Mutating a helical minibinder against a Colletotrichum DRBM domain-containing protein

The starting design is a 92-residue minibinder that lays its first two helices against the strands of its target, a DRBM domain-containing protein from Colletotrichum.

Target sequence: MSASSYNSQAGTWQERLKDACREANIHPPVFQIVSDRRGGRTAWSSRVTVHGRTLSARFWYDGKNINNAKEDAAEMALNYLTGSNPSWSGSYKST

Starting design: PFDEDLAEDVEDLAILANAIAEDGRENRESIIRFAEADIRRMDDPATRAEARRLLRQFARAADGGDSRSARRIIRQMRNLYRDIRRKVRRSQ

The two are predicted to dock like this:
């Protein structure tokens, strides 16, 4: 039973988020791509909307790395759904 | 200058076309903002008018949930950019 040494968990924040939404019987996540040209080169980021709430990726990425922006946003949204202290959730009993 | 940035913008339009396939209505404003910045930098008034016409058609398609038409219109914008780049390459 020792033949399974491959990494089975890599690159799956979007899949985990989609699965979490399905299990909670809410609509699948919806991603929005955003861009910023002020620095002369286009930088890209993403937001994701889950159950009426929008979470933002933490960082800006090159266009070829836009999937990393979506993974970043998905991680933030999954943390929000699981109660892992997203910036607006209020964690345990604050206002 | 704008013309030297067109290769990057062609690639960025491919990114936008994929975003339409996944979440077209939600990416409507981001795509419009990106294209408007390019249009403001176009030198030729006829080219700007055509680009704005395509963008208006895109906005209607995206707002109506017609992702197939919206993607087709973004590809037409990519062709317009490619034609601009081809003219610049010939002048070098």
């Amino acid at each position: 039973m020792s033949a399974s040494s491959y990494n089975s968990q890599a690159g799956t924040w979007q899949e985990r988020l989609k699965d979490a939404c399905r299990e909670a019987n809410i609509h699948p996540p919806v991603f929005q791509i955003v861009s910023d040209r002020r620095g002369g080169r286009t930088a890209w980021s993403s937001r994701v909307t889950v159950h009426g709430r929008t979470l933002s990726a933490r960082f800006w990425y090159d266009g070829k790395n836009i999937n990393n922006a979506k993974e970043d946003a998905a991680e933030m949204a999954l943390n929000y759904l699981t109660g892992s202290n997203p910036s607006w959730s209020g964690s345990y009993k604050s206002t | 200058p704008f013309d030297e940035d067109l290769a990057e913008d062609v690639e960025d339009l491919a990114i936008l076309a994929n975003a339409i396939a996944e979440d077209g209505r939600e990416n409507r404003e981001s795509i419009i903002r990106f294209a408007e910045a390019d249009i403001r930098r176009m030198d030729d008034p006829a080219t700007r008018a055509e680009a704005r016409r395509l963008l208006r058609q895109f906005a209607r398609a995206a707002d109506g949930g017609d992702s197939r038409s919206a993607r087709r219109i973004i590809r037409q914008m990519r062709n317009l950019y490619r034609d601009i780049r081809r003219k610049v390459r010939r002048s070098q």

Binder Asp12, Leu16 and Phe34 gather around target Trp44. Nearby, binder Asp9 and Asp38 form salt bridges with target Arg37, and binder Glu8 pairs with target Arg41. Binder Asp23, Asn27 and Ser30 hydrogen-bond to the target backbone at Phe31 and Ile33. All structures are models, and all effects on binding are computed from them rather than measured. Each design is made from, and compared with, the best one so far, called the template.

1. With p.Asp9Glu and p.Asp23Glu, the design ranks worse. Both acids keep their charge but grow by one carbon, which may misalign the salt bridge to target Arg37 or the hydrogen bond to target Phe31. The binder cannot be placed reliably, so its new contacts are unknown.

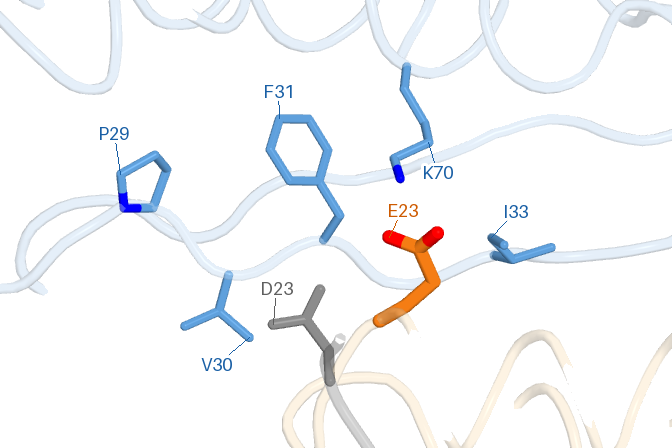
Binder p.Asp23Glu is overlaid near target Val30 and Phe31, with the old side chain gray, the new one orange and target residues blue. The close-ups each come from a single predicted structure, whose polar contacts are dashed; the text goes by what most predictions agree on, which may be fewer bonds.

2. Combining p.Asp9Gly, p.Asp12Glu, p.Leu16Arg and p.Phe34Tyr gives a predicted loss. One salt bridge to target Arg37 is removed, and the side chains around target Trp44 all change. No dependable pose emerges, but charged arginine is plausibly a poor substitute for leucine there.

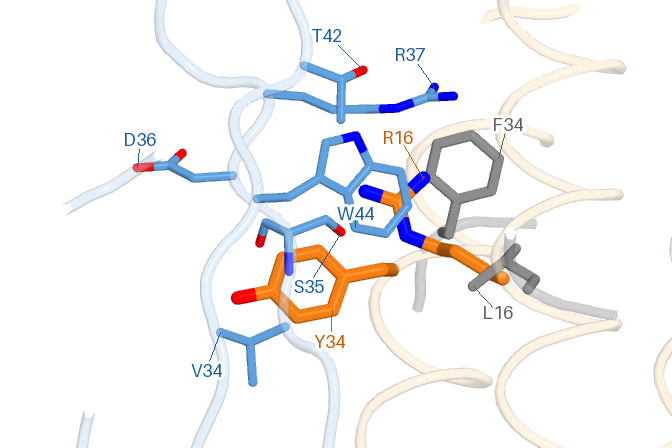
Binder p.Phe34Tyr and p.Leu16Arg are overlaid near target Arg37 and Trp44.

3. The pair p.Asp12Arg and p.Ser30Asp is disfavored by the calculation. The docking is uncertain. Arginine could repel target Arg37, while aspartate lacks the hydroxyl that serine can offer to the backbone of target Ile33.

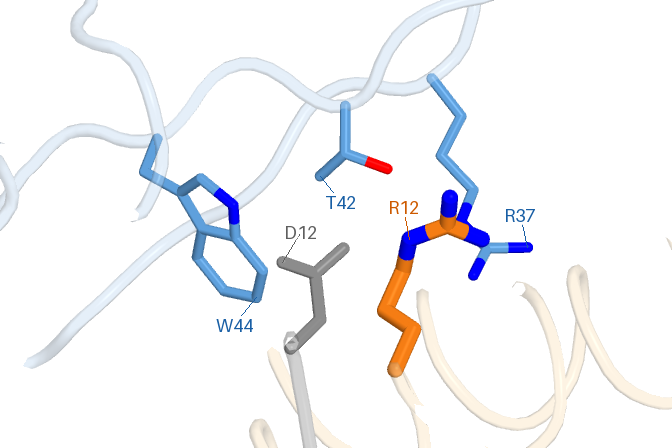
Binder p.Asp12Arg is overlaid beside target Arg37, Thr42 and Trp44.

4. After p.Glu8Ile and p.Ala37Gly, computed binding goes down. Isoleucine cannot keep the salt bridge to target Arg41. The alanine only grazes target Arg37, but glycine may loosen the binder's second helix. Without a settled pose, both explanations are tentative.

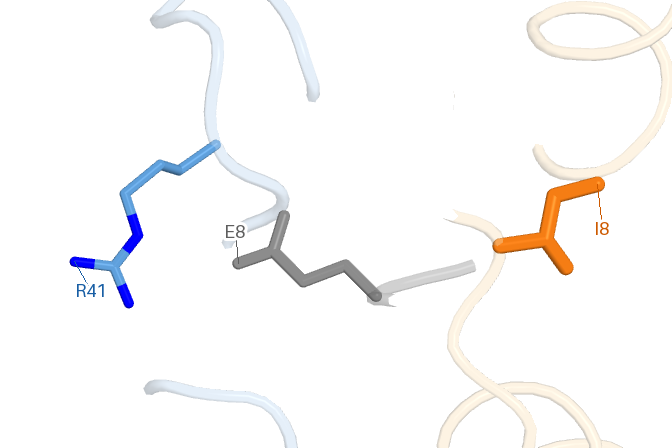
Binder p.Glu8Ile is overlaid next to target Arg41.

5. With p.Asp12Trp and p.Phe34Trp, the modelled interaction gets weaker. Both original residues rest against target Trp44, and two bulky indoles may overcrowd that site, although their placement is unresolved.

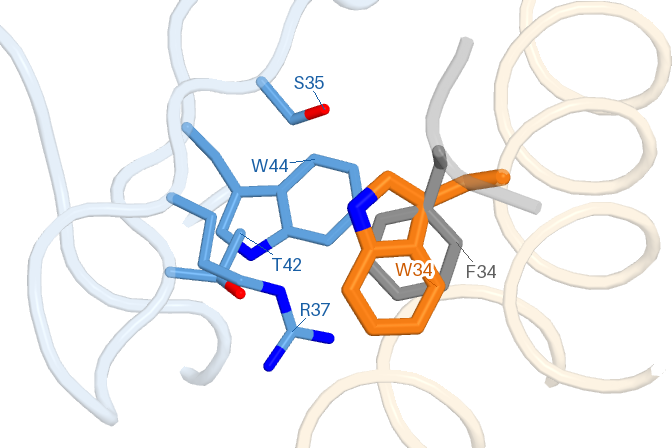
Binder p.Phe34Trp appears with target Arg37 and Trp44.

6. The design carrying p.Ile15Glu, p.Leu16Pro, p.Glu26Ser and p.Asn27Pro ranks worse. It gives up hydrophobic side chains that meet target Ile66 and Trp44, and it finds no clear position. A proline in each contacting helix probably distorts the binding face.

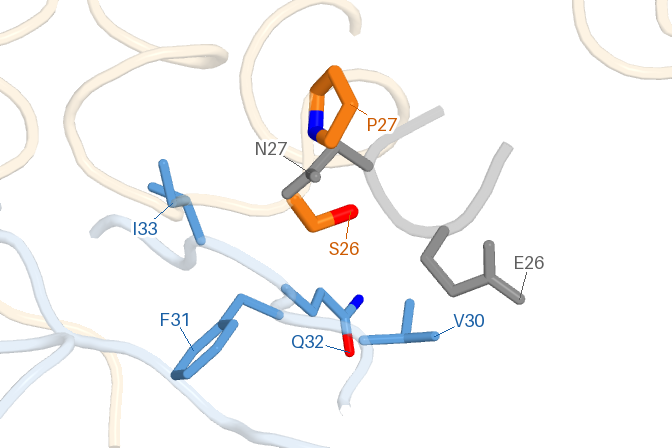
Binder p.Asn27Pro and p.Glu26Ser are overlaid along target Val30 to Ile33.

7. Together, p.Asp9Phe, p.Asp12Asn, p.Ile15Leu and p.Glu26Ser bring a predicted loss. The new contacts are uncertain, but the binder sheds three acids, including a partner of target Arg37, which likely suits this basic surface poorly.

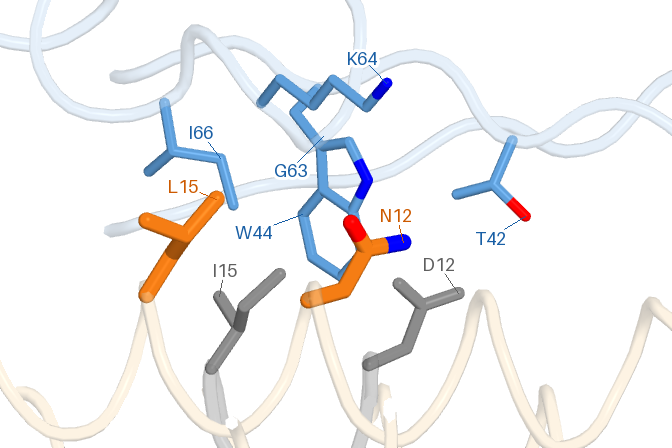
Binder p.Asp12Asn and p.Ile15Leu appear with target Trp44, Gly63 and Ile66.

8. With p.Asp9Gln and p.Glu26Arg, computed binding falls. Glutamine cannot form the salt bridge to target Arg37, and arginine reverses the charge beside target Val30. Either could explain why no trustworthy pose results.

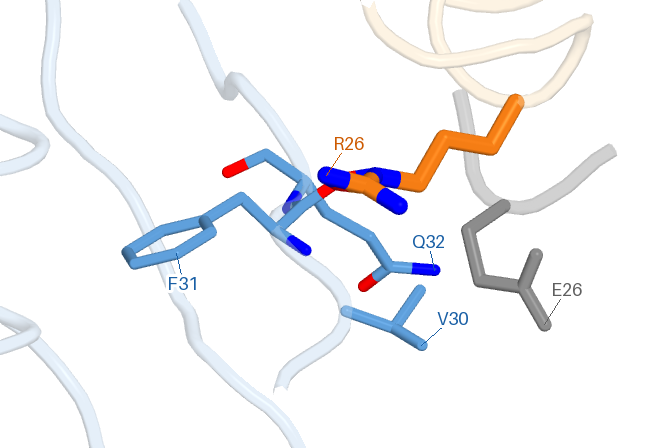
Binder p.Glu26Arg is shown with target Val30, Phe31 and Gln32.

9. The mutations p.Glu8Leu and p.Asp23Ser are disfavored by the calculation. Leucine removes the charge paired with target Arg41, and serine may be too short to reach the backbone of target Phe31. The model is too uncertain to confirm this.

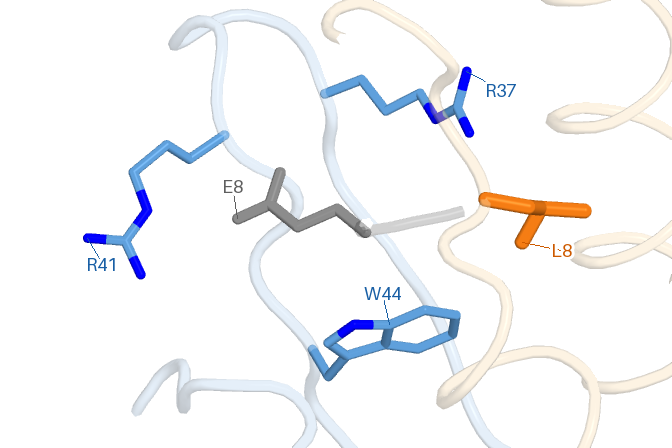
Binder p.Glu8Leu is overlaid near target Arg37, Arg41 and Trp44.

10. With p.Asn27Val and p.Arg90Ala, the design ranks better and becomes the template. The asparagine's hydrogen bonds to target Phe31 and Ile33 disappear, and valine merely brushes Ile33. Binder position 90 has no lasting contact before or after. The binder shifts, so that its Glu8 bonds to the backbone of target Thr42 and its Asp12 pairs with target Arg37, while its Glu26 and Phe34 lose packing contacts. The benefit may come from this repositioning more than from valine's own contact.

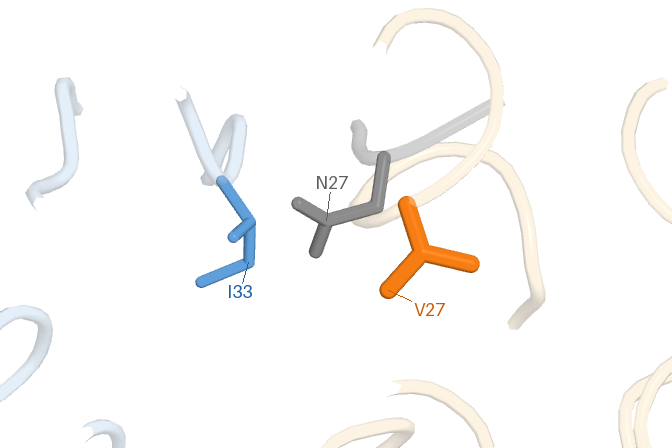
Binder p.Asn27Val is overlaid beside target Ile33.

11. Introducing p.Asp5Asn and p.Glu8His causes a large predicted loss. In the template, binder Asp5 grazes target Arg37, and binder Glu8 lies against target Arg37 and Arg41. The new arrangement is undetermined, but removing two acids probably reduces attraction to these arginines.

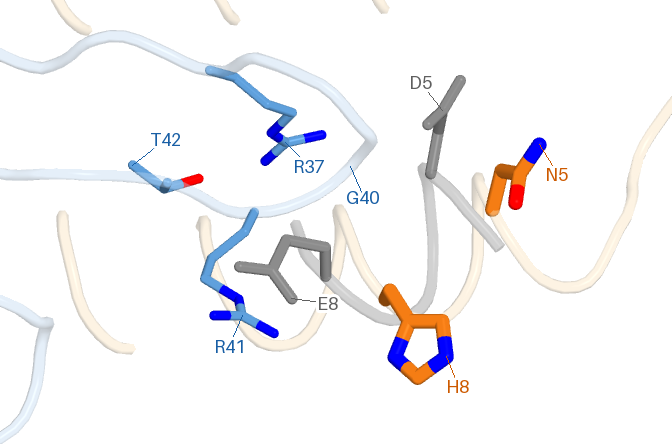
Binder p.Glu8His and p.Asp5Asn are overlaid near target Arg37, Arg41 and Thr42.

12. With p.Asp5Thr and p.Ser30Tyr, the modelled interaction gets much weaker. The serine sits close enough to bond to the backbone of target Ile33, so tyrosine may not fit. An acid near target Arg37 also goes, and no reliable pose remains.

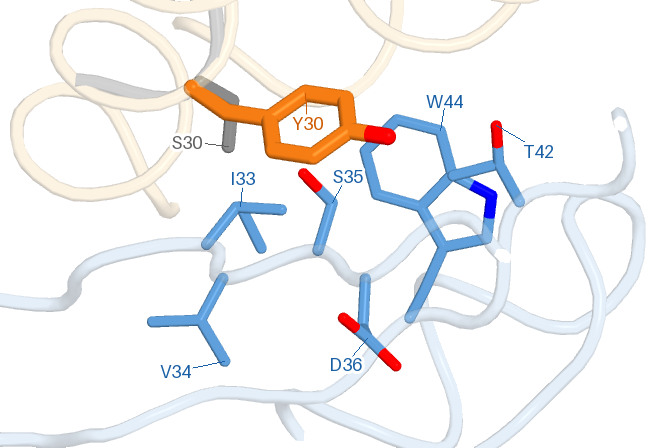
Binder p.Ser30Tyr is overlaid near target Ile33, Ser35 and Trp44.

13. After p.Ile15Tyr, p.Ala19Leu, p.Ser30Ala and p.Met77Ile, computed binding goes up, and all four pass into the template. Tyrosine keeps the contact with target Gly63 and trades target Ile66 for Lys64. As the pose shifts, binder Leu19 and Leu16 cover Ile66 instead. Alanine replaces a hydrogen bond with nonpolar contact at target Ile33, while binder position 77 stays off the interface. Binder Asp5 settles against target Arg37, and binder Asp12 leaves that arginine to bond with target Trp44. Better hydrophobic coverage is a plausible cause, though no single mutation can be credited.

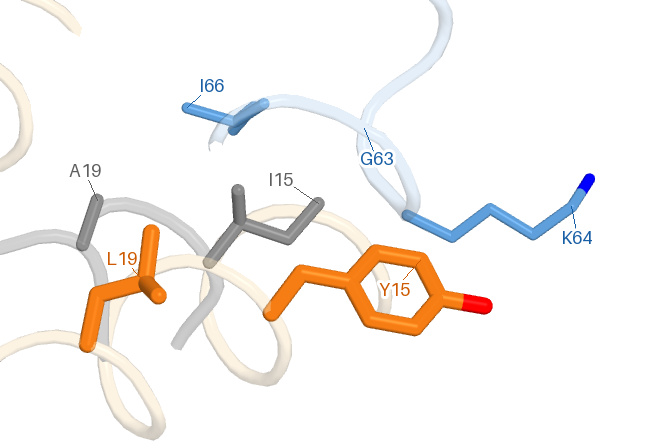
Binder p.Ile15Tyr and p.Ala19Leu appear with target Gly63, Lys64 and Ile66.

14. The design with p.Glu8Gln, p.Asp9Gln, p.Asp23Glu and p.Phe34Trp ranks far worse. In the template, binder Asp9 and Asp23 pair with target Arg37 and Lys70, respectively, and binder Phe34 rests on target Thr42 and Trp44. Lost charge and added bulk may both contribute, but the new contacts cannot be assigned.

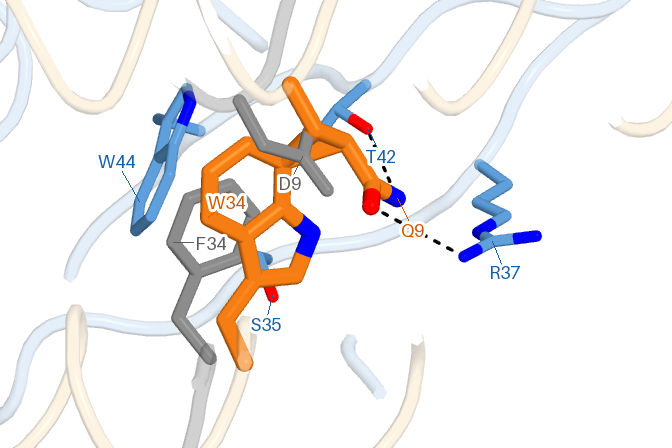
Binder p.Asp9Gln and p.Phe34Trp are shown with target Arg37, Thr42 and Trp44.

15. The pair p.Phe2Leu and p.Asp12Gln yields a predicted gain and is carried forward. Glutamine keeps the hydrogen bond to target Trp44 and now leans on target Thr42, which also gains a hydrogen bond with binder Glu8. Binder position 2 makes no persistent contact, so the longer, neutral glutamine is the likelier cause.

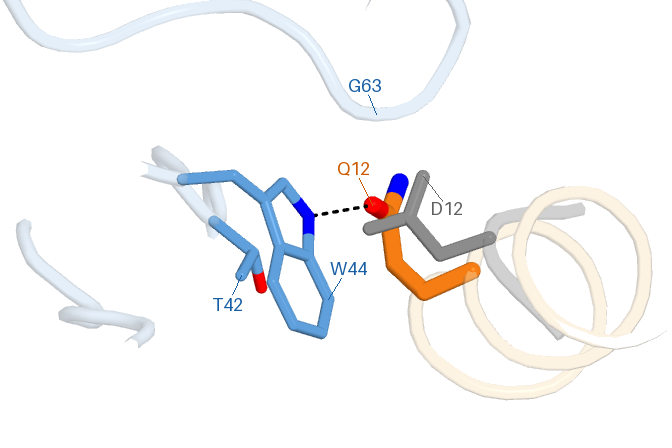
Binder p.Asp12Gln appears with target Thr42, Trp44 and Gly63.

16. With p.Asp5Asn and p.Gln12Asp, computed binding drops sharply. Asparagine loses the salt bridge and packing with target Arg37 and only skims target Gly40. The restored aspartate still bonds to target Trp44, but binder Glu8 loses a hydrogen bond to target Thr42. Since earlier templates tolerate Asp12, the size of the loss suggests that the charge at binder position 5 matters too.

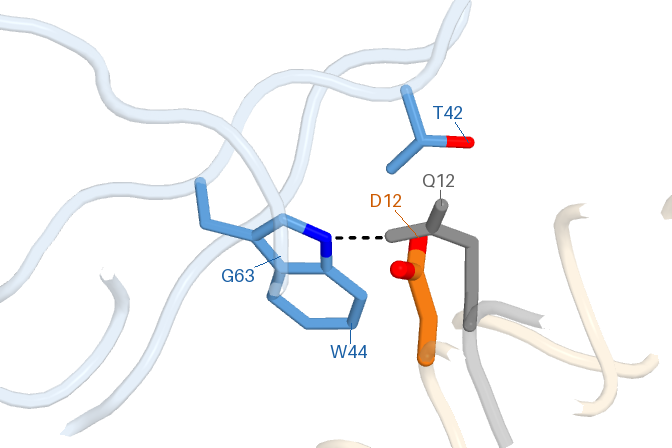
Binder p.Gln12Asp appears with target Thr42, Trp44 and Gly63.

17. The set p.Asp5Leu, p.Tyr15Asn, p.Glu26Asp and p.Asp38Tyr is strongly disfavored by the calculation. It removes two acidic partners of target Arg37, takes the ring away from target Gly63 and Lys64, and shortens the acid that reaches target Lys70. Any of these may contribute, and the binder has no well-defined placement.

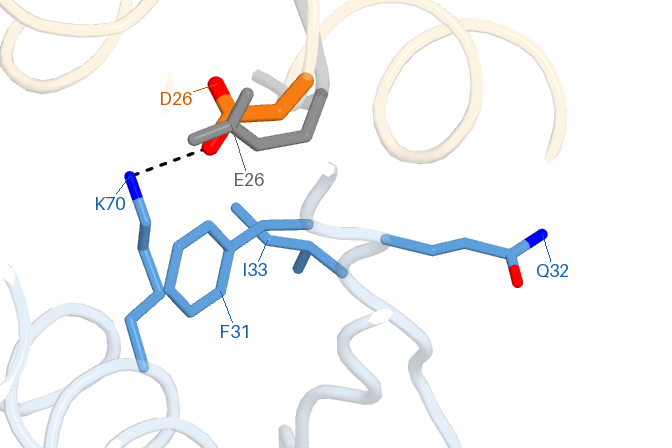
Binder p.Glu26Asp is shown with target Phe31, Ile33 and Lys70.

Design 15 is the best overall. It ranks far better than the start, has a confidently predicted interface, and carries p.Phe2Leu, p.Asp12Gln, p.Ile15Tyr, p.Ala19Leu, p.Asn27Val, p.Ser30Ala, p.Met77Ile and p.Arg90Ala.

Final design: PLDEDLAEDVEQLAYLANLIAEDGREVREAIIRFAEADIRRMDDPATRAEARRLLRQFARAADGGDSRSARRIIRQIRNLYRDIRRKVRASQ

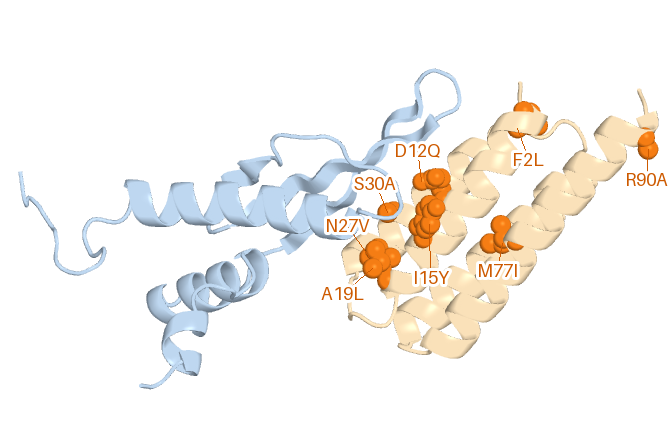
The final complex shows the target in pale blue and the binder in pale orange, with side chains that differ from the start as orange spheres.

Against this target, the predictions favor acids facing the basic side chains: binder Asp5, Asp9 and Asp38 around target Arg37, binder Glu8 at target Arg41 and Thr42, and binder Glu26 at target Lys70. They also favor hydrophobic contact, with binder Leu16 and Phe34 on target Trp44, binder Leu16 and Leu19 on target Ile66, and the binder's small Ala30 against target Ile33. Binder Gln12 supplies a neutral hydrogen-bonding partner for target Trp44, and binder Tyr15 lays an aromatic ring along the target loop at Gly63 and Lys64.

Because the mutations always come in groups, rules for single positions remain inferences. With that caution, the predictions favor designs that avoid neutralizing binder positions 5, 8 and 9, putting bulky residues at 30, enlarging Phe34, adding arginine to the binding face, or placing proline in the contacting helices.